The starting design was a 64-residue, three-helix minibinder, modelled lying along a helix and the neighboring loops of its target, a VacJ family lipoprotein from Pseudomonadota.

Target sequence: MKQLYFVRNLVLAAGVALLTACSATPDLEPDAEEPRIPLPDTSEMDPRGIGYVDNDPWEGFNRRMYYFNAKADEYVLLPVVRGYEYVTPEVMQTGVNNFFSNLGEINTFMNSVLQLKGERAITTAFRFVTNSTIGIFGLFDPATAMGVYREKEDFGQTLGYWGVGDGPYLVVPLLGPSSARDGFGLVVDSLVYNEVVDEMGLKTNEEIAMMIIRSINARKQIPFRYYSTGSAFEYELIRFLYFRAREIQIQR

Starting binder: MLIAELKNILDNPEENYAVILFAMNEEDSDGDDDDNEHSEEQFREDVKDLKEIVDELDEEEQQQ

Computed backbone of the complex, before any changes:
């Protein structure tokens, strides 16, 4: 209980700090009213050769965090993932991913309801019940075999649905690209997840082990390697794609 | 210059699968699950939408 309370407070504090930093000193307010696609006005052109400027007032911090994430990946996360893959049978790796994906359906359900997406909410509820019972607590995914596919939702998408703009670009430590809105969404989704885990009645050491395994599995599911594009503009490419992809996801 | 790189990435989504997926904040499909066709279709649809945005930006820039 105390460690979960500490972790919950730490995640909440980080989320609040990010939001406060986002709104504290906006010295370049690029465009609360502007289209998501760059304007044709040349006065807004980025001197670095882009036809428009994404909202990145914290670029210096974000570039340093991108580098930090690359180093954390190289020296810690990826070696641990490789170790996990080496000592764990593939069927177990699939079961682990299915289990945590099933817990994540609770977040998807909540956010689907908050976005008034009734069909997705019903689909997600069916998936959760089916995979938790017939799928043995989520270890198997019979709902997908029945043609009922997973459609993820997060609180950042919920905020976007309600008209909250993405805000400044933010590279989250260890997690990668995000924004002020989506970073706050991560905090909310984490609090919901922690409440779900608390209802499972696990001992402290079991919760810690579950957190570690979840983190290893989550990194395993992301095939990207930092600086693998070979582009001098990898940071800008990912920033651009992130903002455009989030807009597509919100409207889906 | 950056637009050209964006177009190259989105025109070759299979070669750039990992970076596109990472930027979309999406996870890779399981290797053996039976929903690979659905996940691949969703990925292709998202890439198509992103490419349309980049193409529109490129057209606007060329008209200036």

Every structure here was computed, and every verdict on binding came from a prediction rather than a measurement.

The binder's first helix laid L2, L6, I9 and L10 on a nonpolar patch around target L237, F240 and L241. Its second brought A18, V19, L21, F22 and A23 against a surface including target P223, F224 and I238. An acidic loop followed, making polar contacts with target N97, K152, Q221 and Q249, and the third helix ran back past target R252, I248, R244 and F240. Each mutant was compared with the parent sequence, meaning the best design up to that point. Substitutions always refer to the binder.

L50->F + I53->V was strongly disfavored by the calculation. In the third helix, L50 had rested against target R244 and I248, and the larger phenylalanine also reached L241 and A245, while valine at 53 still met R244. But the binder shifted, and L2, L10 and A23 lost target I50, L241 and I238, respectively. The ring may have won its extra contacts by displacing the other helices.

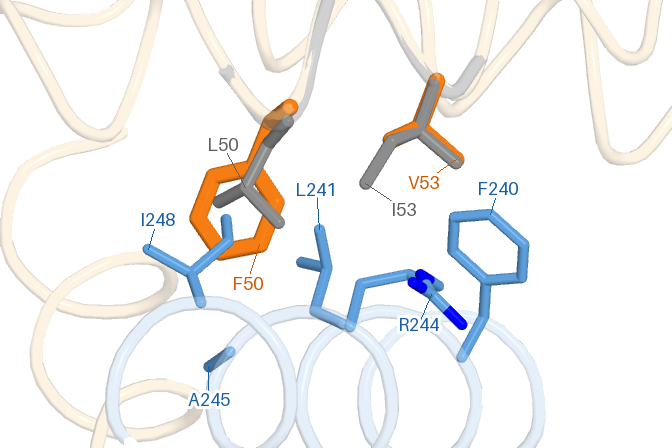
L50->F + I53->V near target L241, R244, A245 and I248, with the old binder laid onto the new pose, old side chains in gray, new ones in orange and target residues in blue. Each close-up shows one of several predicted models, with close polar atoms joined by dashes; some don't hold up in repeat predictions, and the text doesn't count them.

L6->D + D34->W also fell far behind the parent sequence, and the mutant could not be placed reliably on the target. L6 had sat among target L237, F240 and L241, whereas D34 only grazed T144. Burying a carboxylate among nonpolar side chains is costly, which makes position 6 the likelier culprit, although the tryptophan was not tested alone.

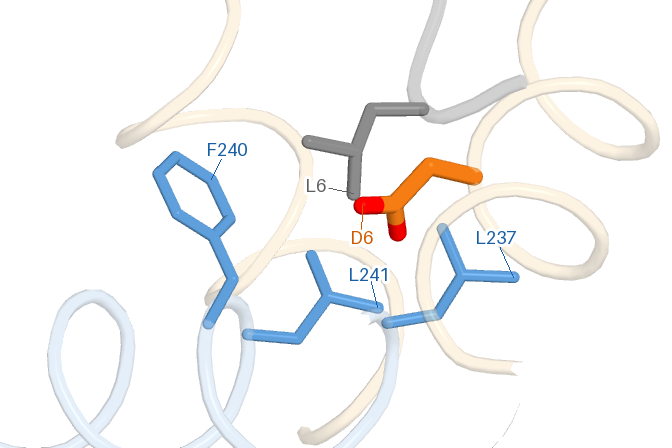
L6->D laid onto the earlier pose, beside target L237, F240 and L241.

The calculation favored N25->Q + D33->G. Neither original loop residue had held a steady contact. Glutamine, one methylene longer than asparagine, reached target Y242, while G33 stayed off the target, and binder I3 and L57 both picked up target I50. The added reach may have helped, as may a more flexible, less acidic loop. Both substitutions were carried forward as the new parent sequence.

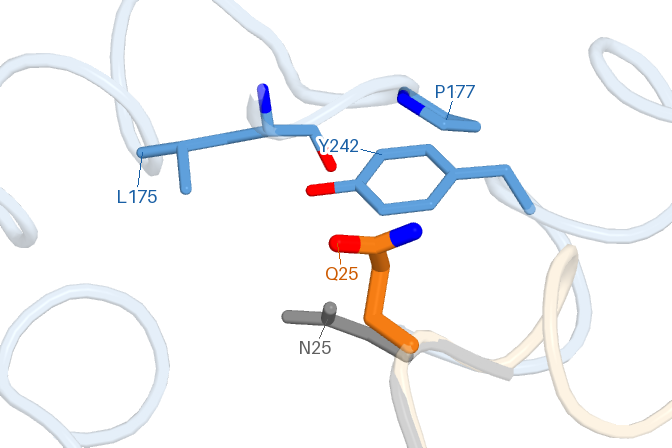
N25->Q with target L175, P177 and Y242.

E5->M + E61->N was disfavored. Methionine exchanged the first helix's hydrogen bond to target S231 for nonpolar contact with F233 and L237. At the other end of the binder, N61 only brushed target D46, where E61 had had no steady partner, and L57 lost target I50. The new packing may not have repaid the lost hydrogen bond.

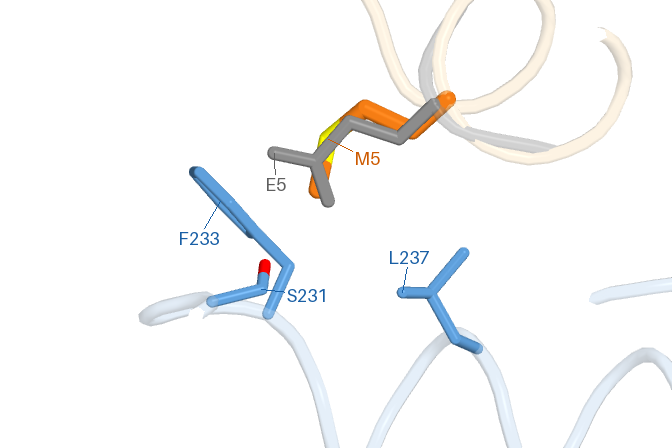
E5->M with target S231, F233 and L237.

I3->L + D32->T made no appreciable difference, so the parent sequence stayed. Leucine gave up the contact I3 had made with target I50, and loop position 32 traded a glancing approach to T94 and N98 for one to T144. Binder L50 and L57 also lost target L241 and I50, respectively. Apparently these contacts could go at little net cost.

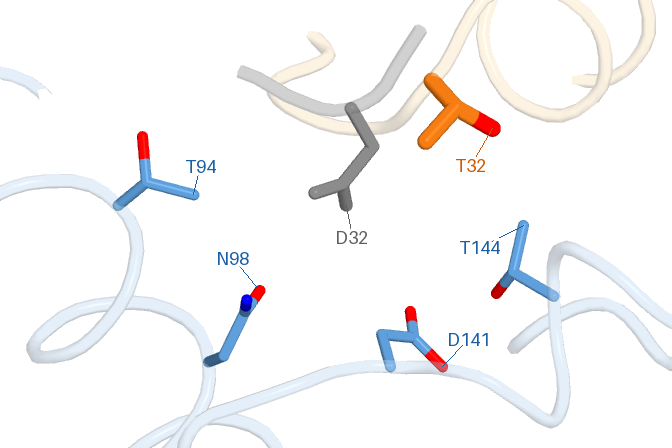
D32->T with target T94, N98, D141 and T144.

With L6->M + L10->I, the prediction turned sharply against the mutant. Methionine kept target L237 and F240 but lost I50 and L241, while isoleucine at 10 still touched L241. E5 gained L237, but L2 and I3 let go of target I50, and V19 of I238. Both replacements were hydrophobic, so this face of the first helix seems to need the right shape as well.

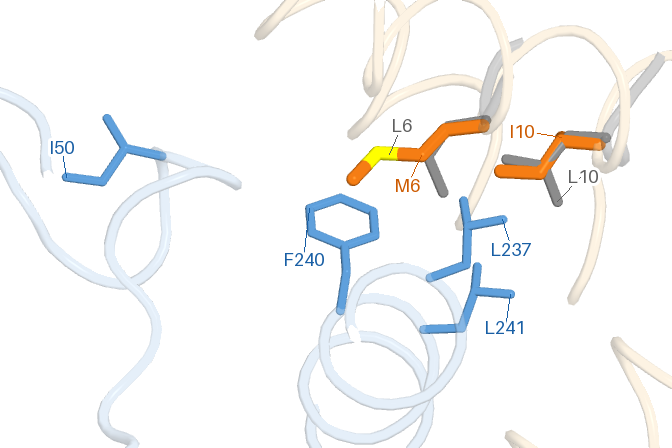
L6->M + L10->I with target I50, L237, F240 and L241.

V19->I + I53->L was disfavored despite being conservative. Isoleucine retained valine's partners, target F224, T229 and I238, and leucine at 53 added I248 to R244. The losses came nearby, where binder A23 left I238 and L50 left L241. Slightly bulkier or differently branched side chains may have eased their neighbors off the surface.

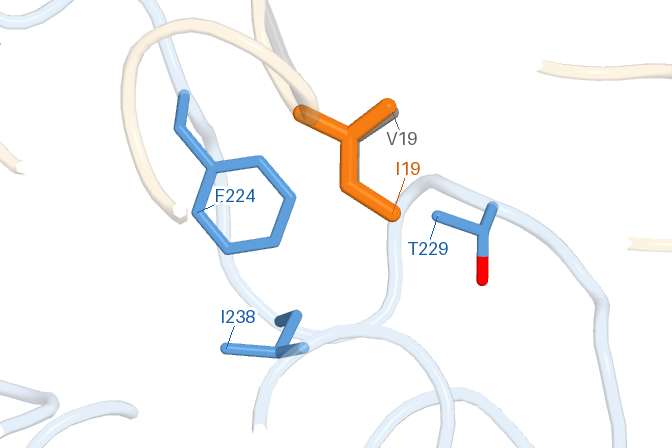
V19->I with target F224, T229 and I238.

The calculation likewise disfavored L10->V + L21->I. The shorter valine no longer held target L241, and isoleucine at 21 only skimmed P223, which leucine had lain against. Binder E5 and I9 gained contacts, but I3, A23 and L57 lost some. Both substitutions move the branch closer to the backbone, probably sacrificing reach and some helix stability.

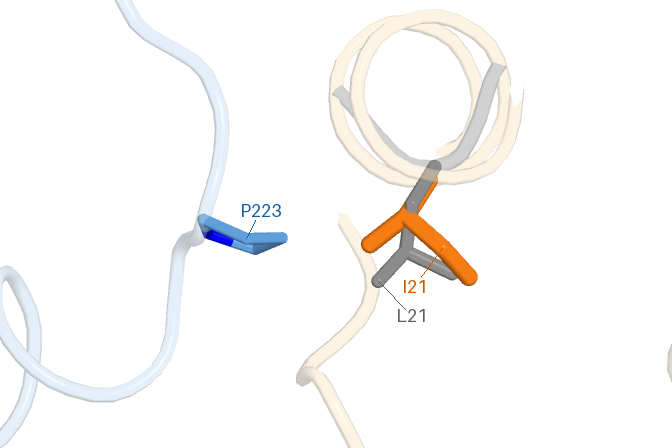
L21->I beside target P223.

F22->I + Q25->L was heavily disfavored and yielded no trustworthy model of the complex. In the parent sequence, the F22 ring had fitted among target P177, F224, Y226 and I238, with Q25 against Y242. Isoleucine lacks the broad, flat face that suits such aromatic and proline neighbors, a plausible cause, though the leucine may have contributed.

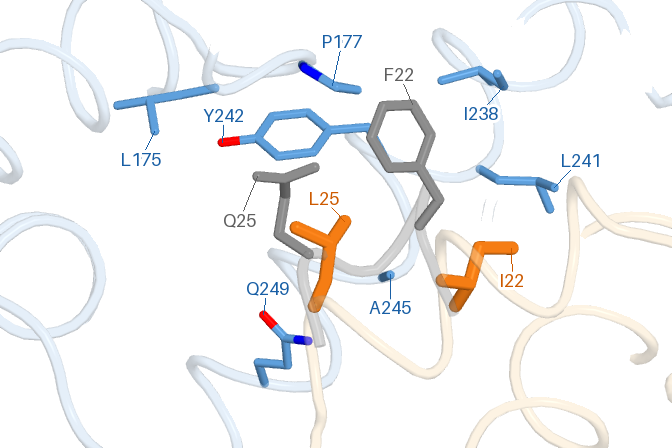
F22->I + Q25->L laid onto the earlier pose, with target P177, I238, L241 and Y242.

A18->F + D32->N came out disfavored. Phenylalanine met the same target residues as alanine, P223 and F224. N32 formed a hydrogen bond to target N97, more than the aspartate had managed, and E27 gained a salt bridge to R150. However, V19 lost I238 and L21 lost P223, suggesting that the ring crowded the second helix and that polar gains in the loop did not compensate.

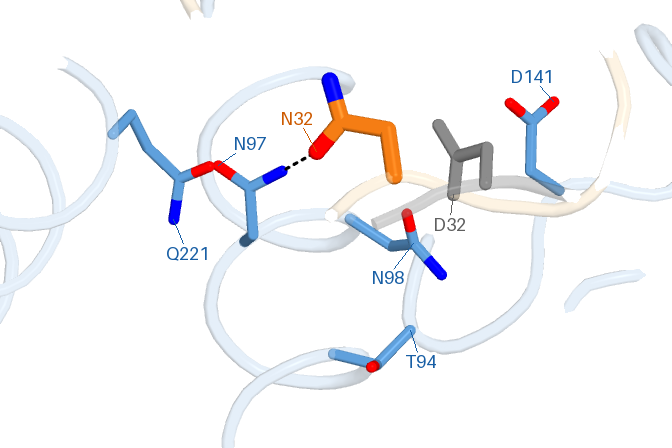
D32->N with target T94, N97, N98 and Q221.

For D46->S + D49->P the calculation was strongly unfavorable, and no dependable binding position emerged. D46 had formed a salt bridge with target R252, and D49 had leaned on I248. Serine removes the charge, and proline in the middle of the third helix would interrupt its backbone hydrogen bonding. Either could have done the damage.

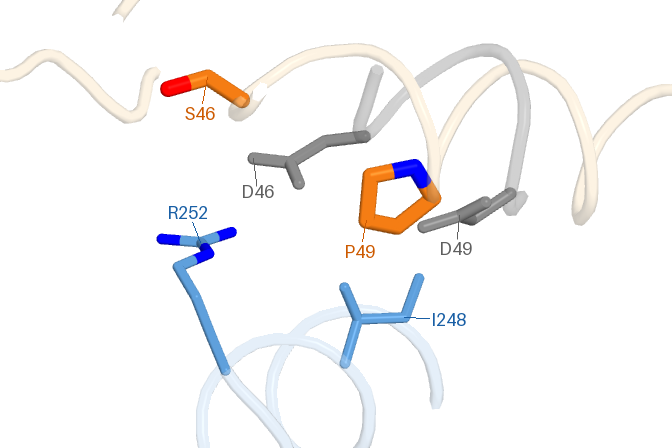
D46->S + D49->P laid onto the earlier pose, beside target I248 and R252.

V19->H + E26->L was disfavored by a wide margin. Histidine kept target F224 and T229 but lost I238, and leucine at 26 could not make glutamate's hydrogen bond to Q249. Binder I3, L10 and A18 shed contacts too, although E5 gained L237. A polar ring in a largely nonpolar site and a nonpolar group facing an amide both looked like mismatches.

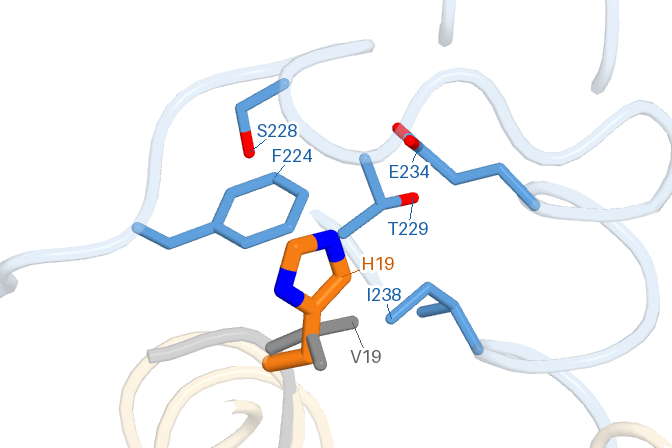
V19->H with target F224, T229 and I238.

The calculation was essentially indifferent to Q25->G + E61->L, and it was not kept. Glycine gave up target Y242, leucine at 61 came only into fleeting contact with target M45, and I3 and L57 lost target I50. Either the Y242 contact was worth little, or the leucine offset its loss.

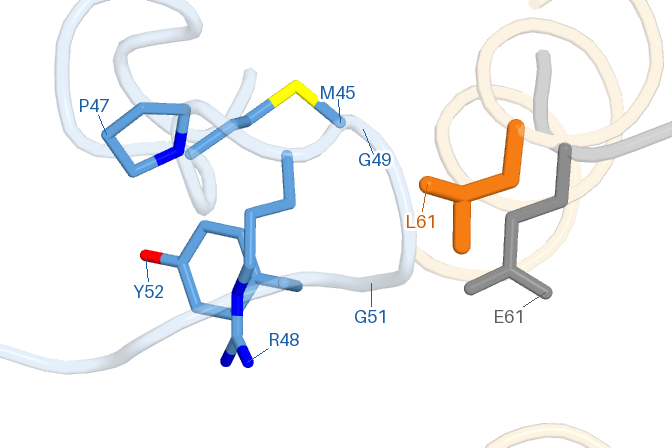
E61->L with target M45, G49, G51 and Y52.

F22->W + Q64->S was disfavored. Tryptophan retained target P177 and F224 and reached L175, G176 and I222, but left Y226 and I238. Position 64 had no steady contact before or after. Binder H38 gained a hydrogen bond to target E151, while L2 lost I50. The larger ring appeared to settle differently, away from part of the pocket that phenylalanine had filled.

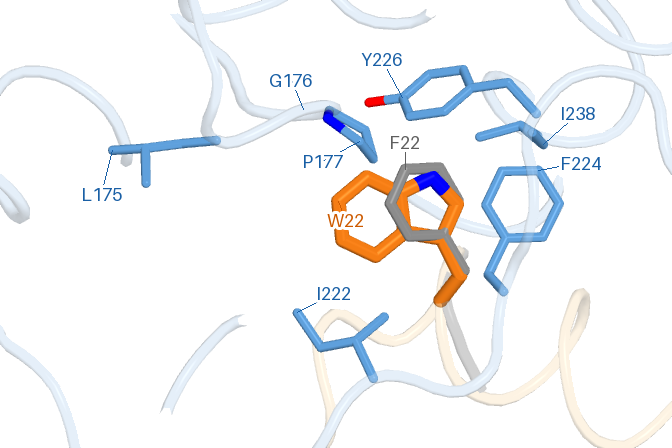
F22->W with target L175, P177, I222, F224, Y226 and I238.

D32->H + E61->I was favored by the calculation. H32 remained only loosely associated with target T94 and N98, and now D141. Isoleucine at 61, unlike the glutamate, settled against target T42 and G51. Binder L2 and I3 gained Y52 and I53 gained I37, while I3 and L57 released I50. Closer seating of both binder ends on this target loop is a reasonable explanation, though removing negative charge may also have helped. This mutant became the parent sequence.

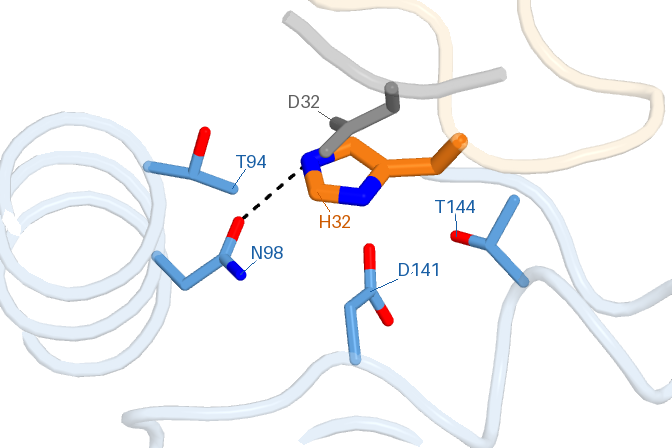
D32->H with target T94, N98, D141 and T144.

Against that parent sequence, Q25->Y + D30->N was disfavored. Tyrosine touched target Y242 as glutamine had, and N30 lost the aspartate's faint contact with N97. The binder shifted, separating L2 from target F233, L21 from P223 and L50 from L241. The bulkier residue at 25 may have pushed it out of position without finding a new partner.

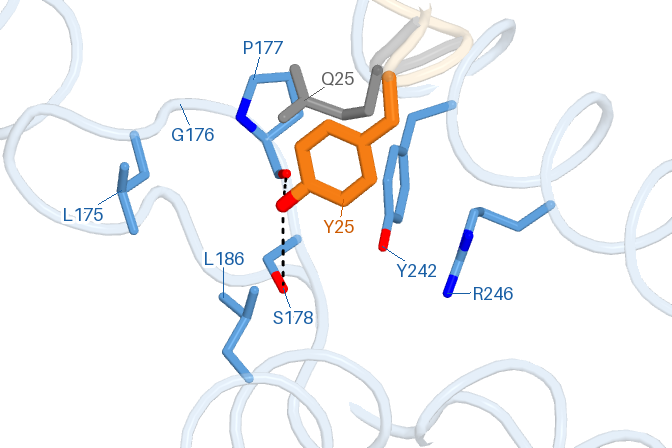
Q25->Y with target L175, P177, Y242 and R246.

The best design overall therefore carried N25->Q + D32->H + D33->G + E61->I. It was favored over the start, and its interface was predicted with confidence.

Final binder: MLIAELKNILDNPEENYAVILFAMQEEDSDGHGDDNEHSEEQFREDVKDLKEIVDELDEEIQQQ

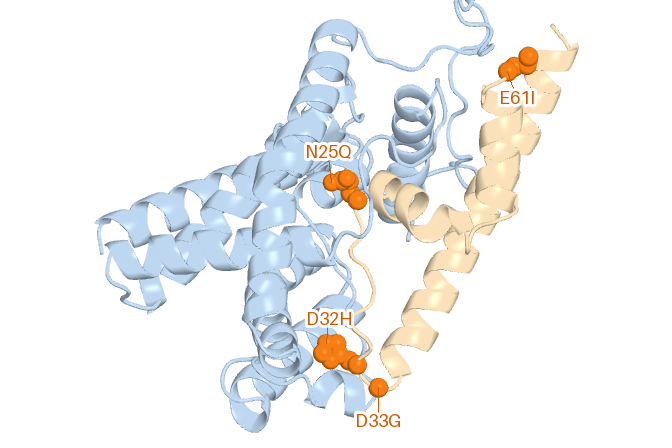
The whole final complex, with the target in pale blue, the binder in pale orange and the side chains that differ from the start as orange spheres.

Since the substitutions came in pairs, the lessons for single positions are inferences. The predictions favor a closely fitted hydrophobic center: binder leucines at 2, 6, 10 and 50 around target L237, F240 and L241, and A18, V19, L21 and F22 over target P223, F224, Y226 and I238. Phenylalanine suited position 22 better than a smaller aliphatic or a larger aromatic, and 18 and 19 did best left small.

Around that center, they favor keeping acidic side chains at binder 5, 26 and 46, facing target S231, Q249 and R252. The room for improvement lay at the edges, with glutamine at 25 beside target Y242, a less acidic loop with H32 and G33, and isoleucine at 61 against target T42 and G51. The things to avoid are charge or polar rings in the nonpolar center, proline within the third helix, and added bulk or altered branching where side chains already fit, since new local contacts repeatedly came with losses elsewhere.